The target is a phage-related protein from Nitrobacteraceae, possibly a single domain of it: MWTYRCYDDGGSLNLWQRWYDATTTAQGSHSSVFDNLEGRDVWKKPYSDILDKKNKIIEIRLTDAAKIEWRVLGFYGTARREFIVVAICNHKQKVYDPADVKKTAVKRKKEIEANPKKALACVRPT

The starting binder is an antibody Fv: VH: EVQLVESGGGLIQPGGSLRLSCAASGFTLSKYEMSWVRQAPGKGLEWVSVIMQDGFTFYADSVKGRFTISRDNSKNTLYLQMSSLRAEDTAVYYCARITSTFSMYWGQGTMVTVSS VL: DIQMTQSPFTLSASVGDRVTITCRASQSVSKVLNWYQQKPGKAPKLLIYAASNLQSGVPSRFSGSESGTDFTLTISSLQPEDFATYYCQQSSYYPMTFGQGTKVEIK

Predicted starting complex, target first:
Amino acid sequence: MWTYRCYDDGGSLNLWQRWYDATTTAQGSHSSVFDNLEGRDVWKKPYSDILDKKNKIIEIRLTDAAKIEWRVLGFYGTARREFIVVAICNHKQKVYDPADVKKTAVKRKKEIEANPKKALACVRPT
Amino acid sequence: EVQLVESGGGLIQPGGSLRLSCAASGFTLSKYEMSWVRQAPGKGLEWVSVIMQDGFTFYADSVKGRFTISRDNSKNTLYLQMSSLRAEDTAVYYCARITSTFSMYWGQGTMVTVSS
Amino acid sequence: DIQMTQSPFTLSASVGDRVTITCRASQSVSKVLNWYQQKPGKAPKLLIYAASNLQSGVPSRFSGSESGTDFTLTISSLQPEDFATYYCQQSSYYPMTFGQGTKVEIK
């Protein structure tokens, strides 16, 4: 079974749950993508891809009912079947929004590597 | 029949480099997590490195920065590039396939001796 | 890193004896704990996976059990071909780690 941690950005809910609650048009495709991913030992195309090979950042791809392309960014933890969520963004015509989200994801990964308490246990939003 | 055949071992001086190969047959290597495990003479087993199905890698601290795991899917072959070799790297090196239950299926091993 | 503390280090036994080998994990490895048998000059062979599941082709005299972080391999009636070294191994976390080994010798 896959388990998750989420970067602690200080919010009352984790960043993944906050995005999910605010983005109701994405909830159906989010469930479908993660149901598929959780049935696998390793995540790969079409639902997952490498965003940054050097820093080992993974993007999870989904398209919502309003045709907005979303990316859930994270990396694999040291526990088997652990994924650590660090940022969520949208993606339009090969451009990420926010434009610096890749730098943010790398920075947050490095913060978690230096201090594991910067990522807290979270559950996949439903 | 699933087989893993390691090769490329031998005698090397400290500071030297060596590449080990593991030829896989009876399965598609890229569909499985693949690992190297070593055993110093008269000693226990020590995990060295892994390459996951998507190409991500992990290393034991003792070899990090000196060893590189890789694969060539067209040749169905796993590699371990070793550099900056030390006497404590002397061991039999086993190639292993990680099963769906996260246990290991082992090759027969290849001996690496690092001696001045 | 997960330490796997295996005991005893060596044991002497006669054919027909019941043999028990223990392995303690320094923290929970509830997903995966494996047992391997290794004979001199040979690669390790899987006996037990997921703490208690017998690998296909392994005799039913071998069994595994767990209680918290304590794991046990039992050979109910030792046979001549069972004189070997046994290792426990966790696969829940990287680095994957092994116990120090238990050498089962003929008395």

The site consists of strand residues, including Ile50, Lys56, Ile58 and Tyr76, and loops around Val42 and from Gly77 to Arg81. Binder residues carry the prefix H: (heavy) or L: (light) and are numbered sequentially along each chain, while unprefixed residues are the target's. At the start, CDR-H2 lies against the strands, and CDR-H3, CDR-L3 and a salt bridge from H:Glu33 surround Arg80. All structures and changes in binding here are computed, and none is confirmed by measurement.

We begin with L:p.Tyr93Phe and L:p.Tyr94Phe. L:Tyr93 rests on Ala79, while L:Tyr94 lies against Arg80, hydrogen-bonds to it, and pairs its backbone with that of Thr78. With both replacements in place, the target is predicted to be engaged less well than by the starting design, which remains our baseline. No reliable pose emerges. Each ring loses only a hydroxyl, so at least one of these groups probably matters.

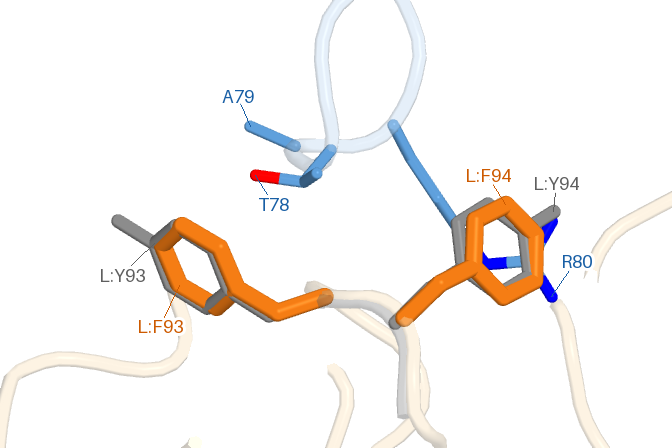
L:p.Tyr94Phe and L:p.Tyr93Phe beside Thr78, Ala79 and Arg80, with old side chains gray, new ones orange and target residues blue. Only one of the repeated predictions is pictured each time, with dashes for its possible hydrogen bonds; only those that persist from model to model count as bonds in the text.

The next design combines H:p.Lys31Asp, H:p.Asp54His and H:p.Phe58Arg. H:Lys31 has no steady contact, H:Asp54 touches Val42 and hydrogen-bonds to Tyr76, and H:Phe58 grazes Gly77. Taken as a set, these appear to favor predicted binding greatly, and the design becomes the baseline. H:His54 packs against Tyr76, H:Arg58 hydrogen-bonds to the backbone of Tyr76 and Gly77, and H:Asp31 finds no steady partner. Arginine can donate to backbone carbonyls as phenylalanine cannot, though the credit cannot be divided.

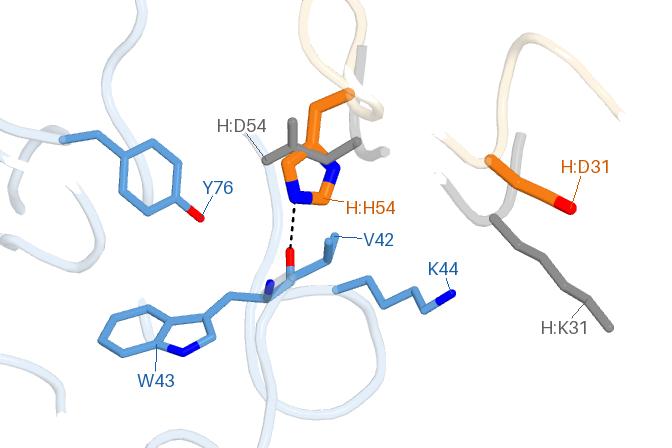
H:p.Asp54His and H:p.Lys31Asp with Val42, Trp43, Lys44 and Tyr76.

Now consider H:p.Phe56Ala, H:p.Thr57Met, L:p.Ser91Tyr and L:p.Tyr93Lys. H:Phe56 sits against Ile50, Lys56, Ile58 and Tyr76. H:Thr57 and L:Ser91 make backbone hydrogen bonds with Lys56 and Arg80 respectively, and L:Tyr93 covers Ala79. Predicted binding comes out far weaker than for the baseline, and the pose is uncertain. Stripping the ring from a largely hydrophobic patch is a plausible cause, but the other replacements may contribute.

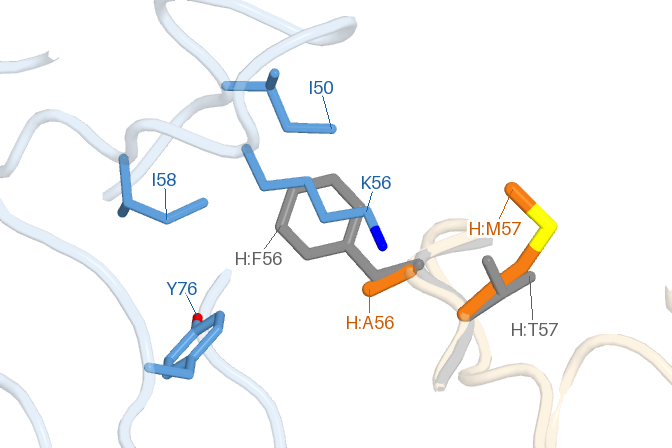
H:p.Phe56Ala and H:p.Thr57Met, overlaid on the earlier design's pose, near Ile50, Lys56, Ile58 and Tyr76.

H:p.Phe56Trp changes the same ring, together with H:p.Phe102Met, where the phenylalanine lies on Arg80 and Arg81. Think of this pair as a large downgrade to predicted binding. H:Trp56 keeps the same neighbors, while H:Met102 reaches only Arg80. The indole may fit the patch poorly, or methionine may be a poor substitute for a flat ring against arginines.

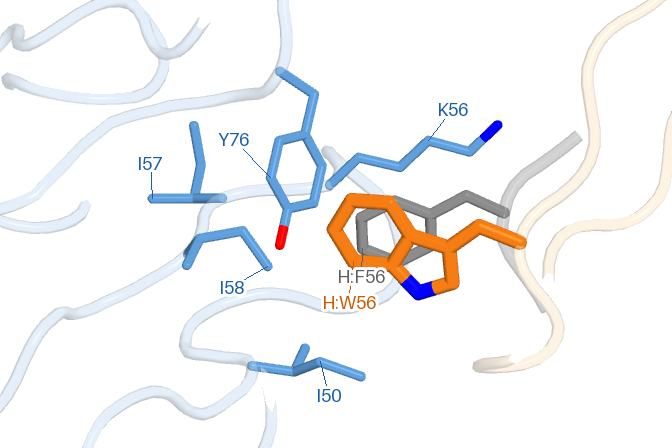
H:p.Phe56Trp among Ile50, Lys56, Ile58 and Tyr76.

Next come H:p.Thr57Glu and L:p.Tyr94Gln, at residues whose backbones bond to Lys56 and Thr78 respectively; the tyrosine also holds Arg80. Versus the baseline, this design is predicted to bind worse. Both backbone bonds survive, but L:Gln94 neither packs nor hydrogen-bonds with Arg80. That suggests the tyrosine side chain contributes beyond its backbone pairing.

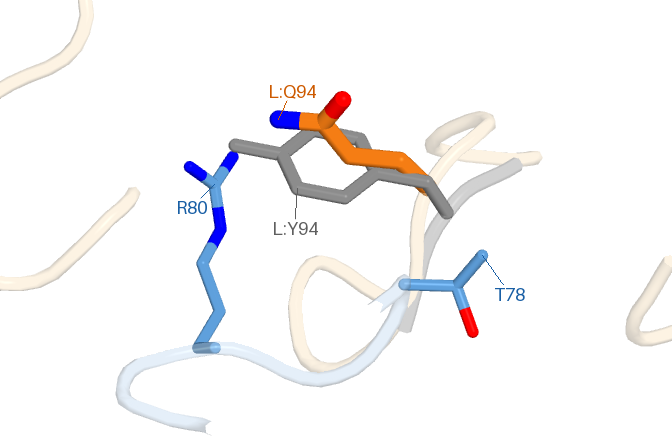
L:p.Tyr94Gln beside Thr78 and Arg80.

H:p.Phe56Leu returns to the ring on the strands, along with L:p.Ser92Gly, where the serine pairs backbone to backbone with Arg80. With these in place, the modelled target is engaged less well than by the baseline. L:Gly92 keeps the pairing, while H:Leu56 retains Ile50, Lys56 and Tyr76 but misses Ile58. Leucine may cover the patch incompletely, and glycine may loosen CDR-L3.

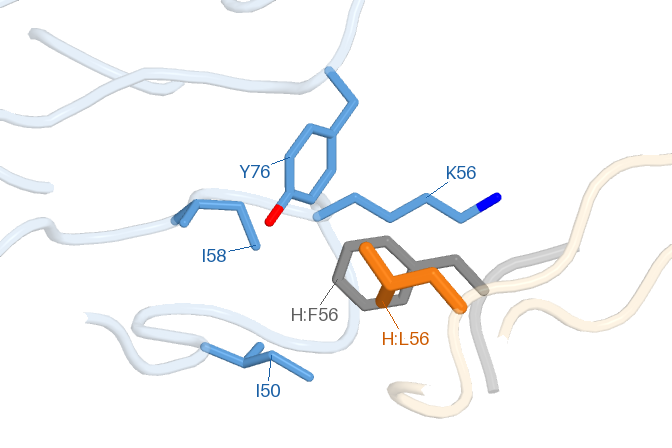
H:p.Phe56Leu with Ile50, Lys56, Ile58 and Tyr76.

Take H:p.Thr57Lys, H:p.Ile98Asn and L:p.Tyr93Trp. The threonine's backbone bonds to Lys56, the isoleucine just brushes Arg80, and the tyrosine rests on Ala79. Together they appear to disfavor predicted binding strongly. Without a dependable pose, contacts cannot explain why. A positive charge near Lys56, lost hydrophobic support and a bulkier ring are all candidates.

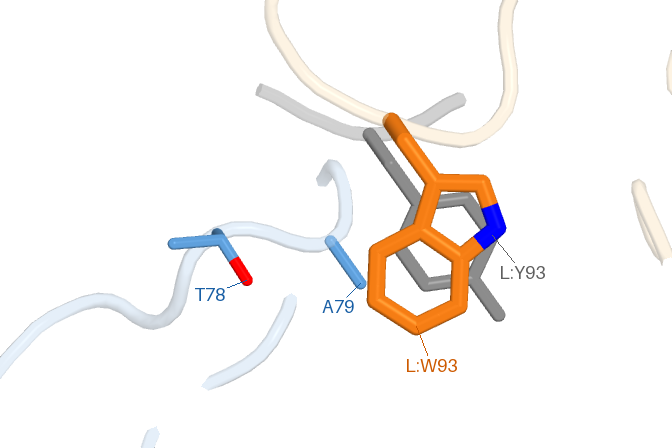
L:p.Tyr93Trp near Thr78 and Ala79.

H:p.His54Tyr alters only the histidine that packs against Tyr76. With it, computed binding comes out far weaker than for the baseline. H:Tyr54 leaves Tyr76 and lies against Lys44, Asp49 and Ile50. Here the effect belongs to one position, and the longer ring probably cannot fit where the imidazole sits.

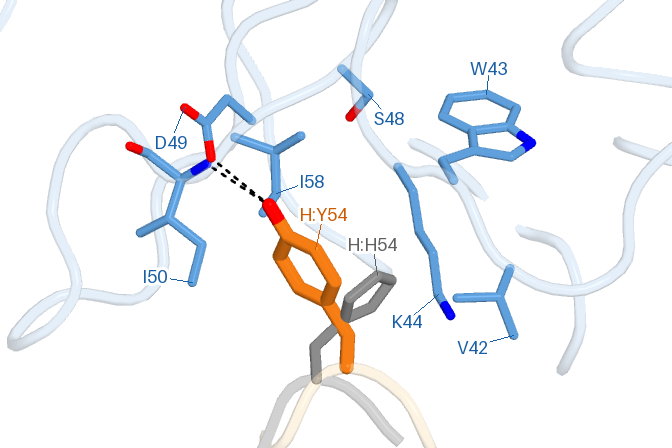
H:p.His54Tyr amid Val42, Trp43, Lys44, Ser48, Asp49, Ile50 and Ile58.

Another design carries H:p.Arg58His, L:p.Ser91Glu and L:p.Ser92Gln. The arginine bonds to the backbone of Tyr76 and Gly77, and both serines make backbone hydrogen bonds with Arg80. Think of the set as a steep downgrade to expected binding. The model settles on no trustworthy pose. Histidine may fall short of the target backbone, or glutamate may crowd Arg80 despite its complementary charge.

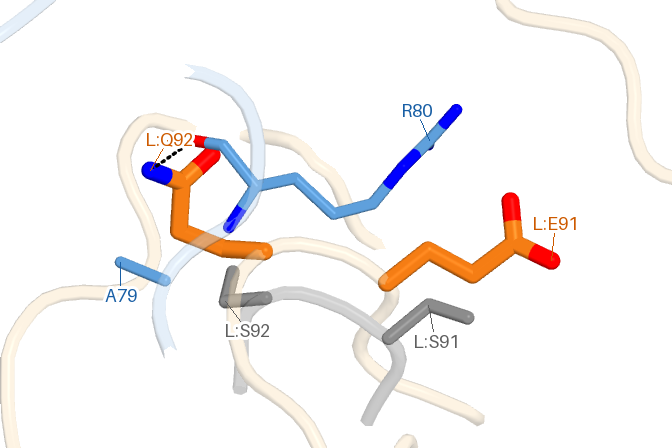
L:p.Ser92Gln and L:p.Ser91Glu next to Ala79 and Arg80.

Now we pair H:p.Gln53Gly, at a residue resting on Val42, with L:p.Ser92Lys, at the serine whose backbone pairs with Arg80. Versus the baseline, this design is predicted to bind better, and it is carried forward. L:Lys92 preserves the pairing, and H:Gly53 only skims Val42, Trp43 and Tyr76. Elsewhere, H:Asp31 gains a salt bridge with Lys44, H:Tyr32 packs against Asp41, and H:His54 hydrogen-bonds to Ser48. Removing the glutamine side chain may let the heavy chain settle closer, although the lysine's share is unknown.

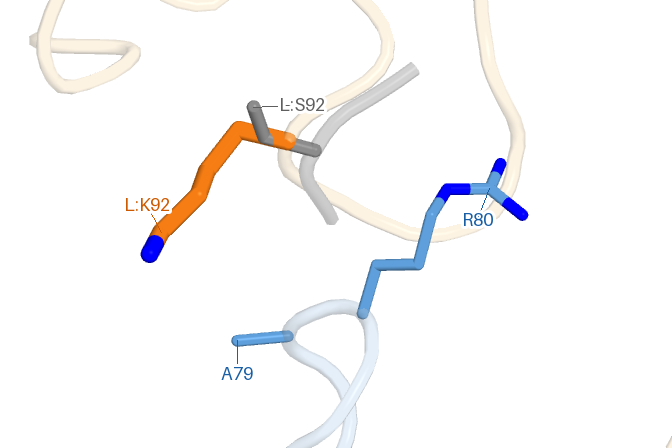
L:p.Ser92Lys beside Ala79 and Arg80.

On this baseline come H:p.Ser30Asp, H:p.Met52Ile, H:p.Ile98Leu and H:p.Ser100Gly. H:Ser30 grazes Val42 and Lys44, H:Met52 has no steady partner, H:Ile98 now packs against Arg80, and H:Ser100 makes a backbone hydrogen bond with Arg81. With them in place, the target is predicted to be engaged better, and all are kept. H:Asp30 forms a salt bridge with Lys44 and H:Ile52 meets Tyr76, while H:Leu98 and H:Gly100 keep their predecessors' contacts. The added charge pairing and hydrophobic packing are the likeliest reasons, though neither is tested alone.

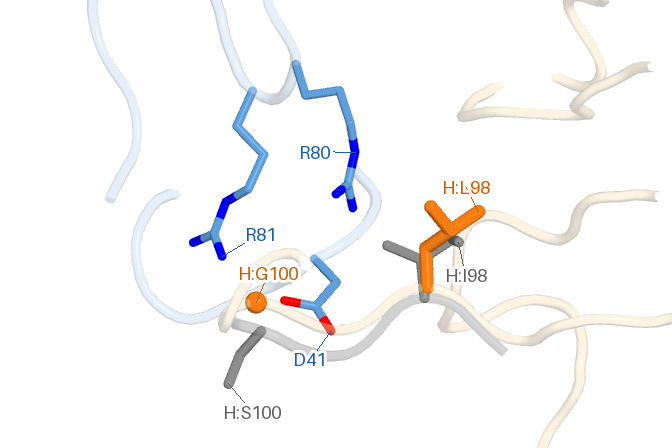
H:p.Ser100Gly and H:p.Ile98Leu with Asp41, Arg80 and Arg81.

H:p.Asp31Lys and H:p.Gly53Gln restore starting residues, alongside H:p.His54Phe. The aspartate pairs with Lys44, and the glycine skims Val42, Trp43 and Tyr76. The histidine by now hydrogen-bonds to Ser48, Tyr76 and the Trp43 backbone, and nestles among Ser48, Asp49, Ile50, Ile58 and Tyr76. Taken together, the replacements appear to disfavor predicted binding heavily, leaving no convincing pose. Lysine would face a like charge, glutamine brings back bulk, and phenylalanine cannot make the imidazole's hydrogen bonds, so any could be responsible.

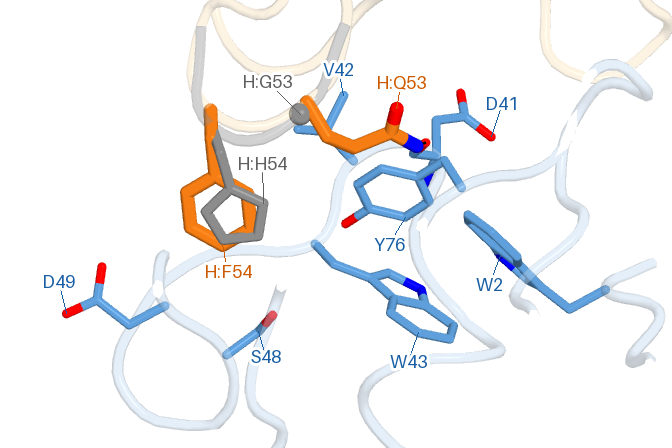
H:p.His54Phe and H:p.Gly53Gln near Asp41, Val42, Trp43, Ser48, Asp49 and Tyr76.

Consider H:p.Tyr32Trp, H:p.Phe102Tyr and L:p.Ser91Thr. H:Tyr32 lies on Asp41, H:Phe102 lies on Arg80 and Arg81, and L:Ser91 now only brushes Arg80. Predicted binding comes out about equal to that of the baseline, which we retain. H:Trp32 stays on Asp41, H:Tyr102 and L:Thr91 touch Arg80 lightly, and H:Gly100 gains a backbone hydrogen bond to Arg80. These conservative changes may each be tolerated, or gains and losses may cancel.

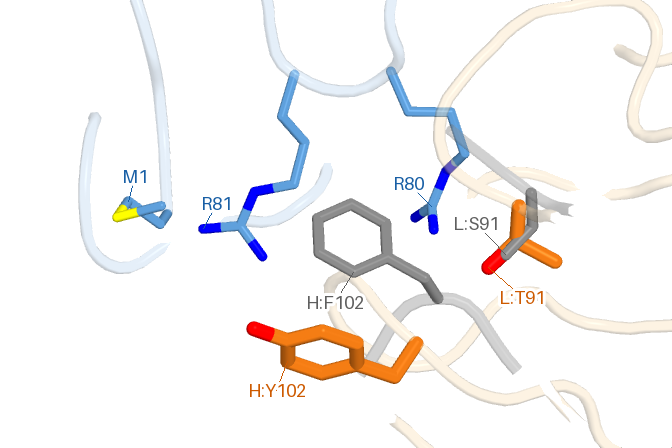
H:p.Phe102Tyr and L:p.Ser91Thr with Met1, Arg80 and Arg81.

H:p.Thr101Asp changes a CDR-H3 residue that has no steady contact with the target. Think of it as an upgrade to predicted binding, and the new baseline. H:Asp101 forms a salt bridge with Arg81, hydrogen-bonds to the Met1 backbone, and makes a backbone hydrogen bond with Arg80, as H:Gly100 now does too. H:Phe102 leaves both arginines, and H:Arg58 loses its bond to Tyr76. Placing a carboxylate at this basic loop apparently outweighs those losses.

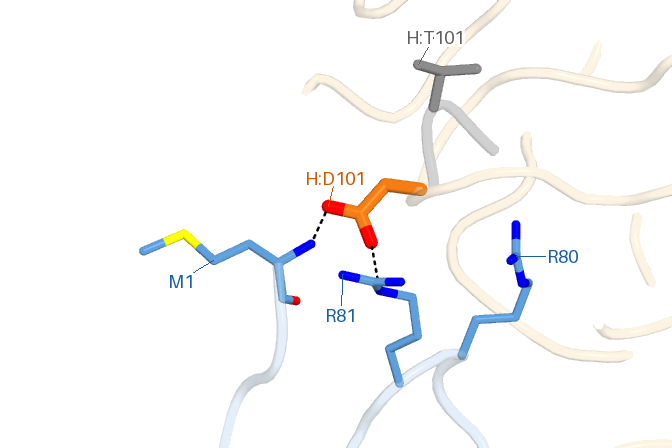
H:p.Thr101Asp beside Met1, Arg80 and Arg81.

This design is the best overall, with a confidently modelled interface and much stronger predicted binding than the start. It carries H:Asp30, H:Asp31, H:Ile52, H:Gly53, H:His54, H:Arg58, H:Leu98, H:Gly100, H:Asp101 and L:Lys92.

Its sequence is: VH: EVQLVESGGGLIQPGGSLRLSCAASGFTLDDYEMSWVRQAPGKGLEWVSVIIGHGFTRYADSVKGRFTISRDNSKNTLYLQMSSLRAEDTAVYYCARLTGDFSMYWGQGTMVTVSS VL: DIQMTQSPFTLSASVGDRVTITCRASQSVSKVLNWYQQKPGKAPKLLIYAASNLQSGVPSRFSGSESGTDFTLTISSLQPEDFATYYCQQSKYYPMTFGQGTKVEIK

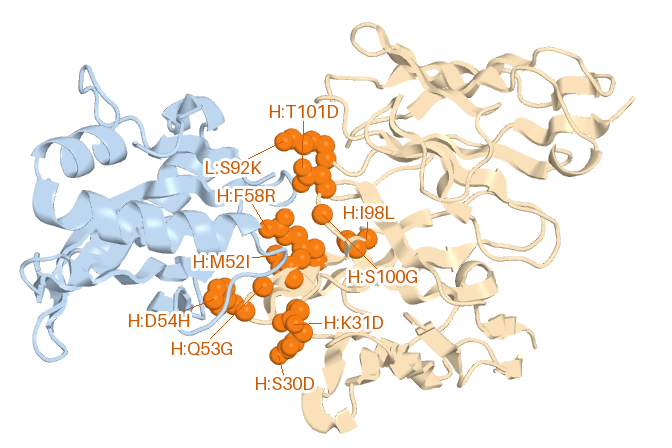
The whole final complex, with the target pale blue, the binder pale orange, and side chains that differ from the start as orange spheres.

What, then, does this target want? The predictions favor carboxylates facing its basic residues: H:Asp30 and H:Asp31 at Lys44, H:Glu33 at Arg80, and H:Asp101 at Arg81. Around Tyr76 they favor a close fit, with H:Phe56 on the hydrophobic patch, H:Ile52 beside it, and the compact, hydrogen-bonding H:His54 next to a small H:Gly53. H:Arg58 supplies a long donor for the Gly77 backbone. Along Thr78 to Arg80, they favor backbone pairing from L:Lys92 and L:Tyr94, tyrosine rings at L:93 and L:94, and hydrophobic support from H:Leu98.

The clearest thing to avoid is tyrosine at H:54. Designs that resize H:Phe56, replace either CDR-L3 tyrosine, or put a large side chain at L:91 also fare worse in the predictions, but those replacements always come with others, so the case against each is less certain.